Reshaping a minibinder for a Clostridium butyricum protein

The starting design is an 87-residue helical minibinder that sits against a mostly helical surface of its target, the Immunity protein 30 domain-containing protein from Clostridium butyricum.

Target sequence: MIKNEEEIEEFENAIEKIVKLQDVKLISKMCRCFDDKCENIEVMYGLVHAIEIFECEEYFEQVIMATQSMLQNAKMWVRTIYYGILNDELSRKIFIDVLKNRVDSNNRLMVISLLEKIRHEKPNIFTGSVNEVINSII

Starting design: SKRRESLRKAVTALLKIVRAAKEILATGLSEEEKAEAIEDAIIANIPFGLNERATKIWTNASQAIKNNTVDLDVLEKVLEKALKILS

The two are predicted to dock like this:
């Protein structure tokens, strides 16, 4: 139906304008805004969406570098970000490449530790994907 | 388009959640066990790379499923129609 295609295109055009205005440098600032005490889940998922729009190696690099500080107040949102990465095959491949080639050893070890915690917490969901990542980078 | 793909990703993930939730609710599990299993279904279907609109759709619908504030049969049919349009 022509009306349904026009509605999809209108959504796509509006989102395209928003994405084009966003600057990759904002990723680290947005990562610092995550807070487990925030009751507005829509805002927090909106922050996850906003950093994922960049869909590039720099996104993964910035998220990894911000992970340790986010774990102080945003343990749930760190998990949410990493769950999305682990659920997506293409994202896992880029994540592995970034872990191997773009981050220092301290951040790599911290991510491995976090992935081991995720595997322990939700083994029925994440054992395969976590093992794929860990085995590829050690 | 990448944006059409984003909406399709969200709808596909929600269909998996709705169907899992319907199966879970039909079991003899305790209410606490059902809630935990539904949460796990949501976690297993958190998509990556959604645009802003698709994120709102996925977030609001998945929370409605978690909180049992939506008719799952109706939601499933709406999502099936949306997926047909997006494919």

The binder's second helix meets target Tyr83, Asn87, Lys122 and Ile125. The following loop runs past target Gly84 and Glu52, the third helix lies across target Tyr45 and His49, and the first helix reaches several target glutamates. Nothing here is measured: every structure and outcome is a computer prediction. Each variant is made from, and compared with, the best design so far, called the working design.

How does a variant with isoleucine in place of binder Trp58 compare with the starting design?

Result: It is predicted to bind far more weakly. Trp58, on the third helix, rests against target Tyr45, whereas the variant cannot be placed reliably. Isoleucine probably lacks the broad surface needed to cover that ring.

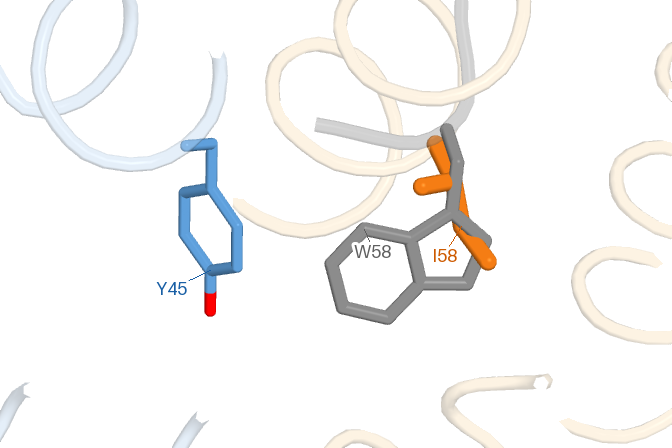
Isoleucine (orange) in place of Trp58 (gray), overlaid on the earlier pose, with target Tyr45 (blue). Only one of the repeated predictions is pictured each time, with dashes for its possible hydrogen bonds; a bond that most other predictions lack is treated as absent in the text.

How does serine in place of binder Thr55 change affinity?

Result: The prediction is that it rises. On the third helix, threonine touches target Tyr45 and His49. Serine gives up the tyrosine but adds a hydrogen bond to His49, and the binder shifts. Losing a methyl group may let the hydroxyl line up better. Ser55 joins the working design.

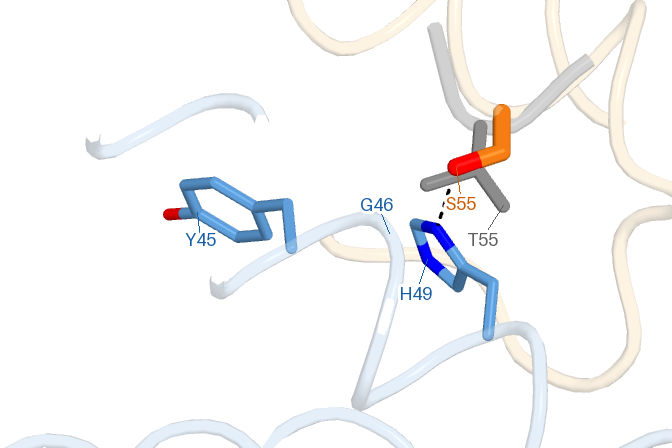
Serine in place of Thr55, with target Tyr45, Gly46 and His49.

Say we put aspartate in place of binder Thr59. Gain, loss or no real change?

Result: A large predicted loss. This third-helix threonine lies against target Glu42 and Tyr45, and with aspartate no dependable arrangement emerges. Repulsion from Glu42 is a likely cause.

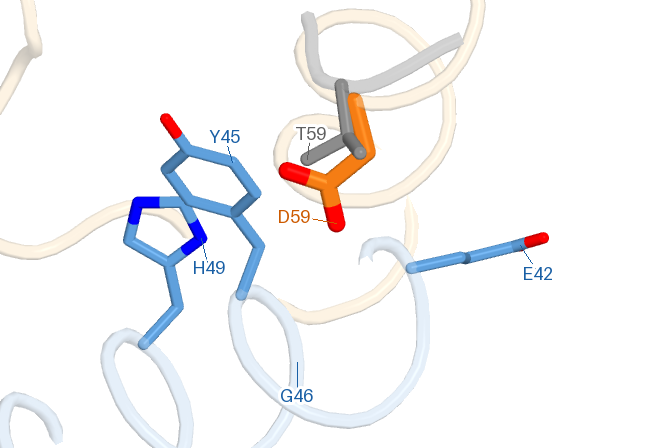
Aspartate in place of Thr59, overlaid on the earlier pose, with target Glu42, Tyr45 and His49.

Is glycine in place of binder Phe48 better, worse or the same for binding?

Result: Far worse, as modelled. From the loop, Phe48 nestles among target Glu52, Tyr59, Phe60, Gly84, Ile85, Asp88 and Ser91. The variant has no clear placement, perhaps because glycine empties this pocket and loosens the loop.

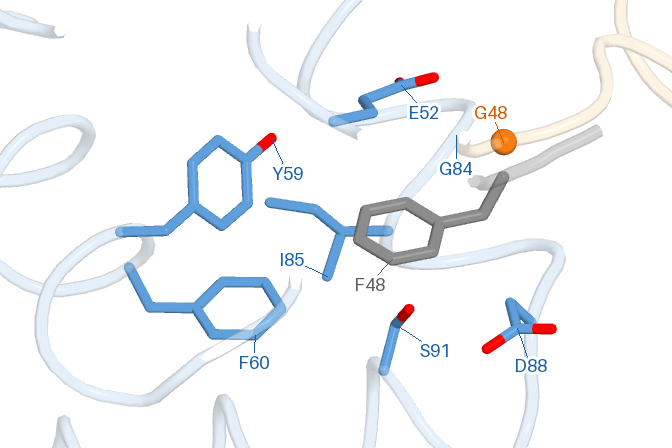
Glycine in place of Phe48, with target Tyr59, Phe60, Gly84 and Ile85.

What does tryptophan in place of binder Ile43 do?

Result: It leaves predicted binding about as is. This second-helix position keeps its contact with target Tyr83 and its backbone hydrogen bond to Asn87, but trades target Ile125 and Phe126 for Lys122. Binder Pro47 gains a backbone hydrogen bond to target His49. The changes may cancel out, and Ile43 stays.

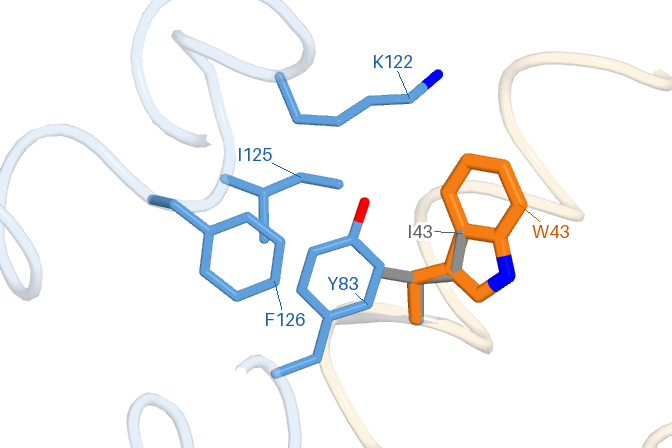
Tryptophan in place of Ile43, with target Tyr83, Lys122, Ile125 and Phe126.

How does a variant with lysine in place of binder Asn60 compare with the working design?

Result: It is expected to bind more tightly. Asparagine only grazes target Glu42 from the third helix, while lysine lies against it and forms a salt bridge. Longer reach and opposite charge plausibly explain the gain, and Lys60 is kept.

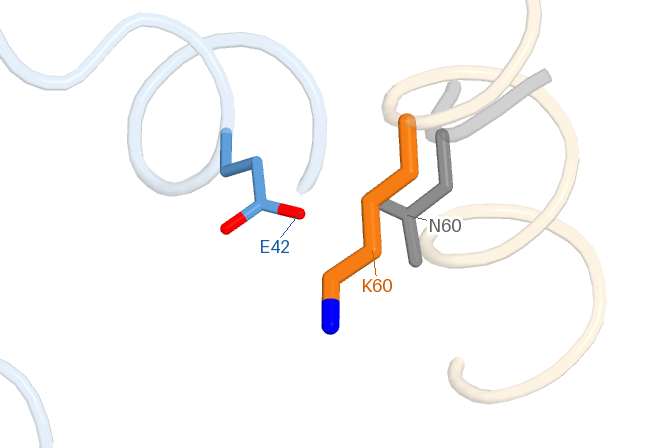
Lysine in place of Asn60, with target Glu42.

How do leucine in place of binder Ala44 and glutamate in place of Phe48 together change affinity?

Result: They lower predicted affinity sharply, leaving the binder's position uncertain. In the working design, Ala44 touches target Ile125 and makes a backbone hydrogen bond to Asn87, while Phe48 fills its pocket. Glutamate seems ill suited beside target Glu52 and Asp88, but the two mutations' effects cannot be separated.

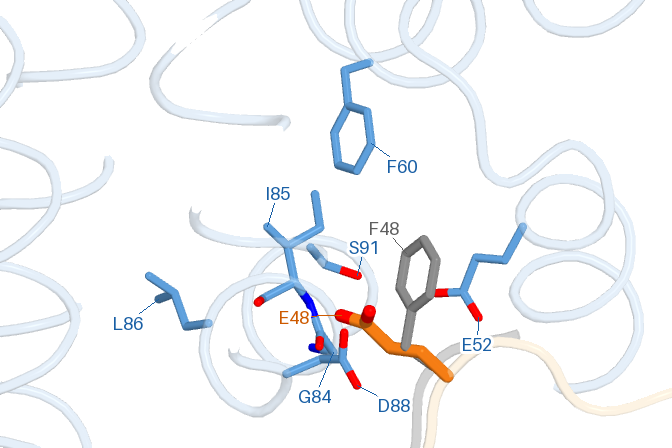
Glutamate in place of Phe48, overlaid on the earlier pose, with target Glu52, Phe60, Ile85 and Asp88.

Say we try glycine in place of binder Phe48 again, now alongside Lys60. Gain, loss or no real change?

Result: A large computed loss. The ring that meets target Tyr59, Gly84 and Ile85 is gone, and again no trustworthy complex emerges. The added lysine apparently cannot compensate.

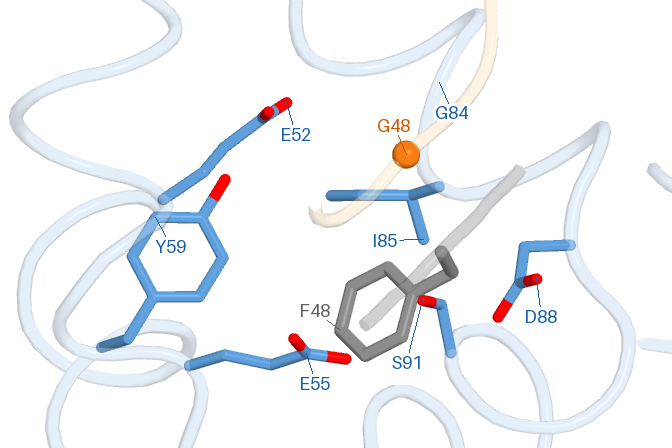
Glycine in place of Phe48, with target Glu52, Tyr59, Ile85 and Asp88.

Is arginine in place of binder Lys56 better, worse or the same?

Result: About the same in predicted binding. The third-helix lysine brushes target Glu12 and Glu42, and arginine makes a salt bridge with Glu12. That new contact brings no clear benefit, perhaps because the charge is unchanged. Lys56 stays.

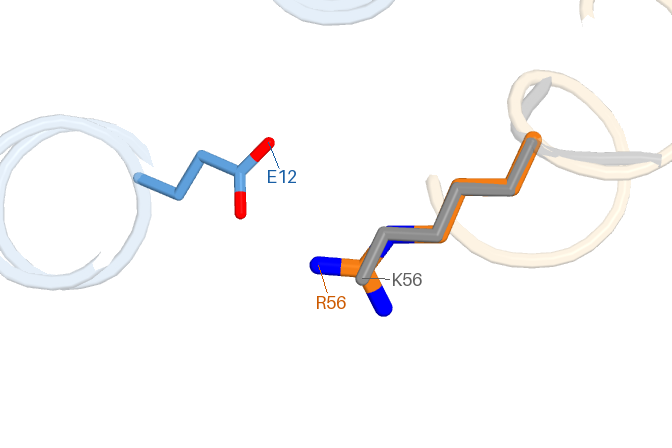
Arginine in place of Lys56, with target Glu12.

Briefly, what does arginine in place of binder Phe48 do?

Result: It erodes predicted binding. Arginine forms salt bridges with target Glu52 and Glu55 and a hydrogen bond to Ser91, but loses contact with Tyr59, Ile85 and Asp88. Polar links seem a poor exchange for filling the pocket's nonpolar part.

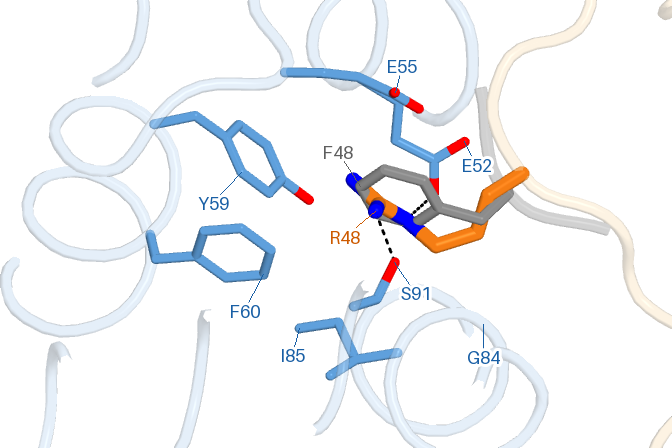
Arginine in place of Phe48, with target Glu52, Glu55, Tyr59 and Ser91.

How does a variant with methionine in place of binder Phe48 compare with the working design?

Result: It is modelled as binding more weakly. Methionine reaches much the same pocket, adding target Phe60 and losing Ser91, so contacts alone hardly explain the drop. A flat, rigid ring may fit better than a flexible chain. Phe48 stays.

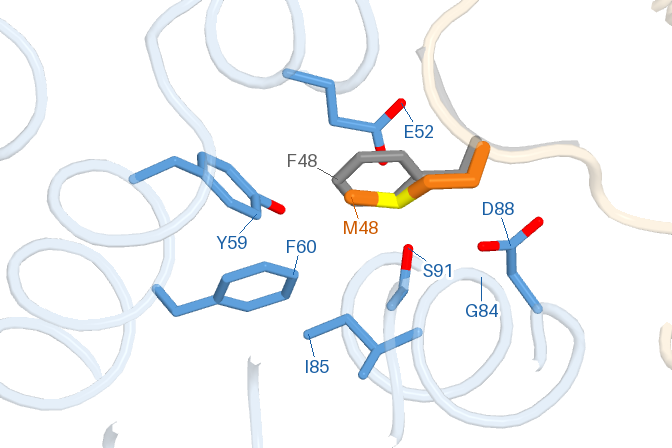
Methionine in place of Phe48, with target Tyr59, Phe60, Ile85 and Ser91.

How does lysine in place of the binder's own Glu52 change affinity?

Result: It raises predicted affinity. The binder's glutamate, on the third helix, sits close to target Glu16, negative beside negative. Lysine makes a salt bridge there, presumably turning repulsion into attraction. Lys52 is carried forward.

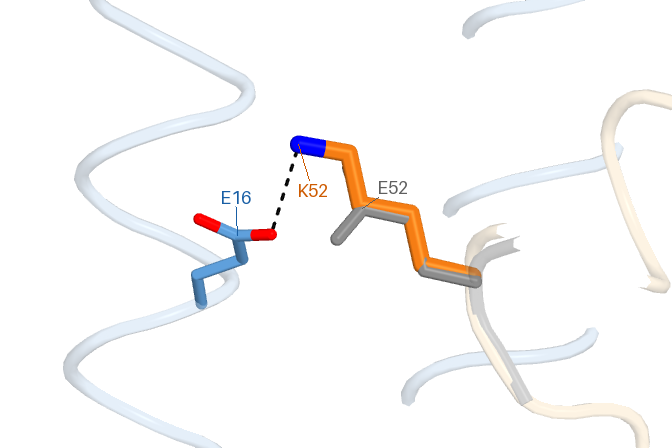
Lysine in place of binder Glu52, with target Glu16.

Say we put phenylalanine in place of binder Ile43 and isoleucine in place of Leu50. Gain, loss or no real change?

Result: A predicted gain. Like the earlier tryptophan, Phe43 keeps target Tyr83 and Asn87 while exchanging Ile125 and Phe126 for Lys122. In the loop, Ile50 touches target His49 as leucine does. Binder Ile46 now reaches target Gly84, binder Pro47 gains a backbone hydrogen bond to target His49, and binder Ala44 leaves target Ile125. The loop may be better seated, though neither mutation can take the credit alone. Both enter the working design.

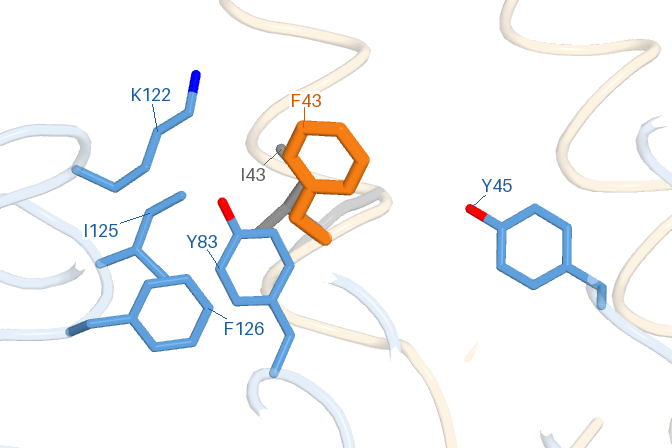
Phenylalanine in place of Ile43, with target Tyr83, Lys122, Ile125 and Phe126.

Is arginine in place of binder Lys60 better, worse or the same?

Result: Much the same, by prediction. In the current model Lys60 touches target Glu42 without a salt bridge, and arginine restores one. A long, positive side chain nearby may matter more than the exact pairing. Lys60 remains.

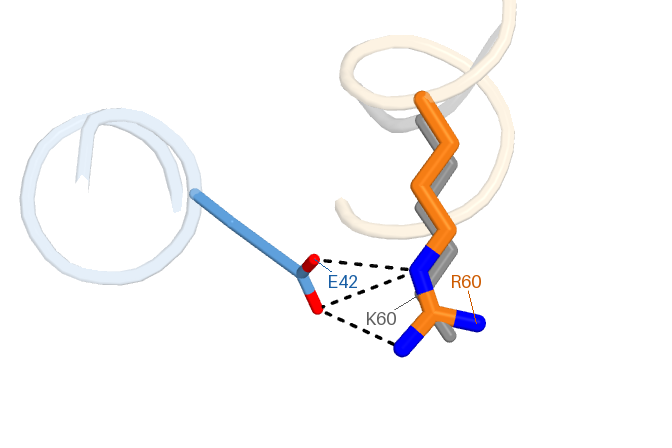
Arginine in place of Lys60, with target Glu42.

In short, what do aspartate in place of binder Asn45 and leucine in place of Ile46 do?

Result: They weaken computed binding. Position 45, ending the second helix, only skims target Asn87 either way. In the loop, Leu46 retains isoleucine's contacts with target Tyr83, Gly84 and Asn87 and adds Tyr45 and Thr80, while binder Ala44 regains target Ile125. These contacts do not explain the decline or single out either mutation, and both are dropped.

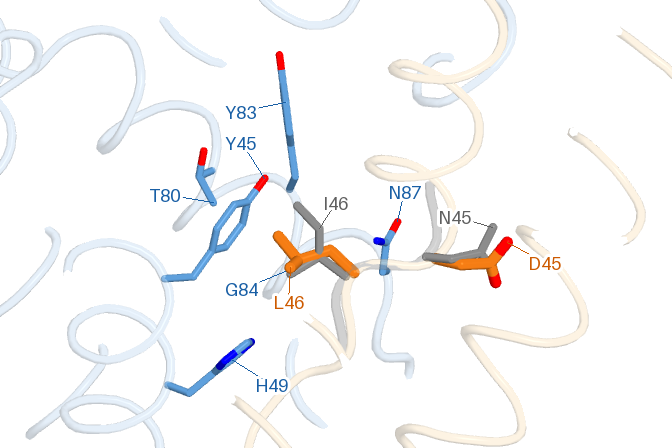
Aspartate in place of Asn45 and leucine in place of Ile46, with target Tyr45, Thr80, Tyr83 and Asn87.

How does a variant with lysine in place of binder Ile50 compare with the working design?

Result: It is predicted to bind far more weakly. The side chain leaves target His49 for Glu55. Binder Pro47 loses its hydrogen bond to target His49, and binder Lys56 loses a salt bridge it has by now formed with target Glu12, although binder Lys52 settles against target Glu16. Nonpolar contact with His49 may help hold the loop in place.

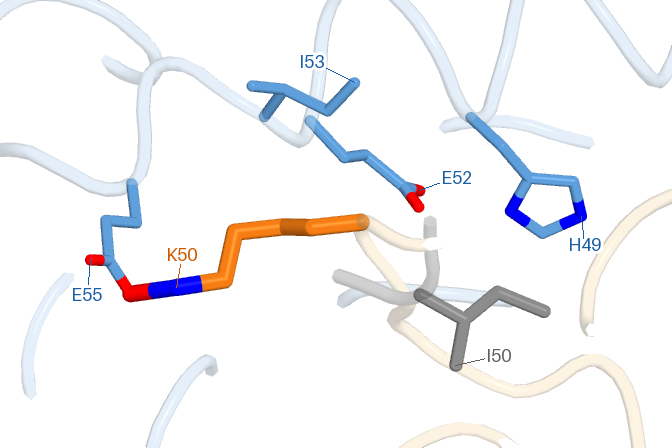
Lysine in place of Ile50, with target His49, Glu52, Ile53 and Glu55.

How does aspartate in place of binder Thr59 change affinity in the present working design?

Result: Modelled affinity falls steeply. Aspartate lies against target Glu42 and Tyr45 just as threonine does, but binder Pro47 loses its bond to target His49 and binder Gln63 parts from target Ile41. Like charges meeting at Glu42 again seem the likely problem.

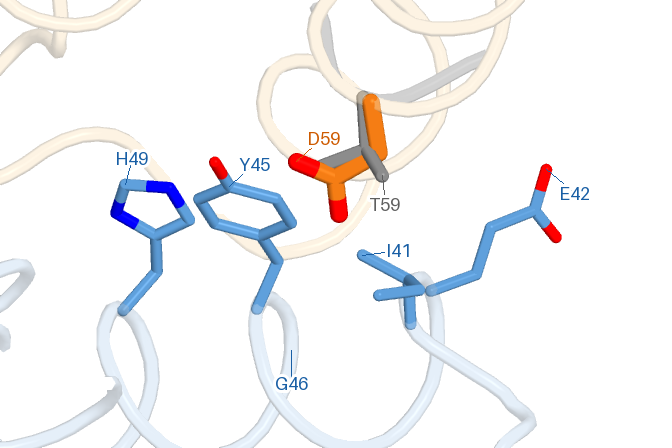
Aspartate in place of Thr59, with target Ile41, Glu42, Tyr45 and His49.

Say we combine glycine in place of binder Phe48 with lysine in place of Thr59. Gain, loss or no real change?

Result: A large predicted loss. The working design has Phe48 in its pocket and Thr59 against target Glu42 and Tyr45, whereas this variant finds no convincing fit. Glycine alone is very damaging in earlier designs, so the lysine's own effect is unknown.

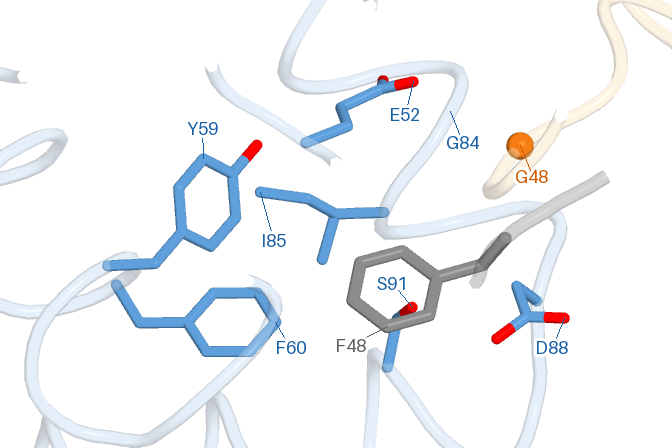
Glycine in place of Phe48, with target Tyr59, Phe60, Ile85 and Asp88.

The best design overall carries Phe43, Ile50, Lys52, Ser55 and Lys60. It is predicted to bind far better than the starting design, and its interface is modelled with confidence.

Final design: SKRRESLRKAVTALLKIVRAAKEILATGLSEEEKAEAIEDAIFANIPFGINKRASKIWTKASQAIKNNTVDLDVLEKVLEKALKILS

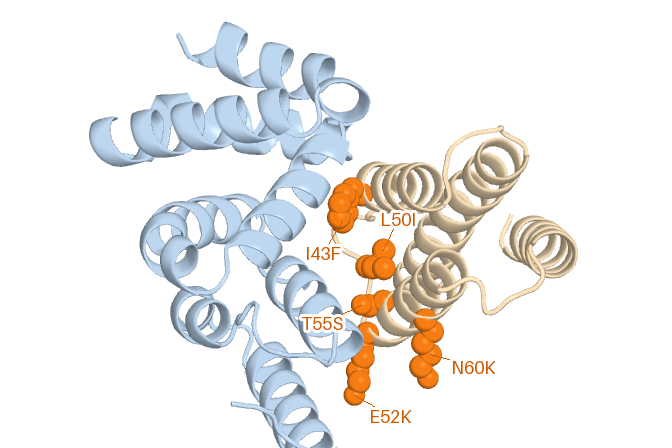
The final complex, with the target pale blue, the binder pale orange and side chains that differ from the start as orange spheres.

What does this target want from a binder? The predictions favor aromatic anchors: Phe48 in the pocket by target Tyr59, Gly84 and Ile85, and Trp58 against target Tyr45. Around them they favor nonpolar side chains, with Phe43 and Ile46 on target Tyr83 and Ile50 on target His49, although Phe43 and Ile50 are supported as an improvement only together. The small hydroxyl side chain of Ser55 also suits target His49, and backbone hydrogen bonds tie the second helix and loop to target Asn87, His49 and Glu52.

Along the third helix, the predictions favor positive side chains at binder positions 52, 56 and 60, facing target Glu16, Glu12 and Glu42, with arginine offering no clear advantage over lysine where tried. They argue against aspartate in place of the neutral Thr59, lysine at binder position 50, isoleucine in place of Trp58, and giving up the ring of Phe48, even for new salt bridges.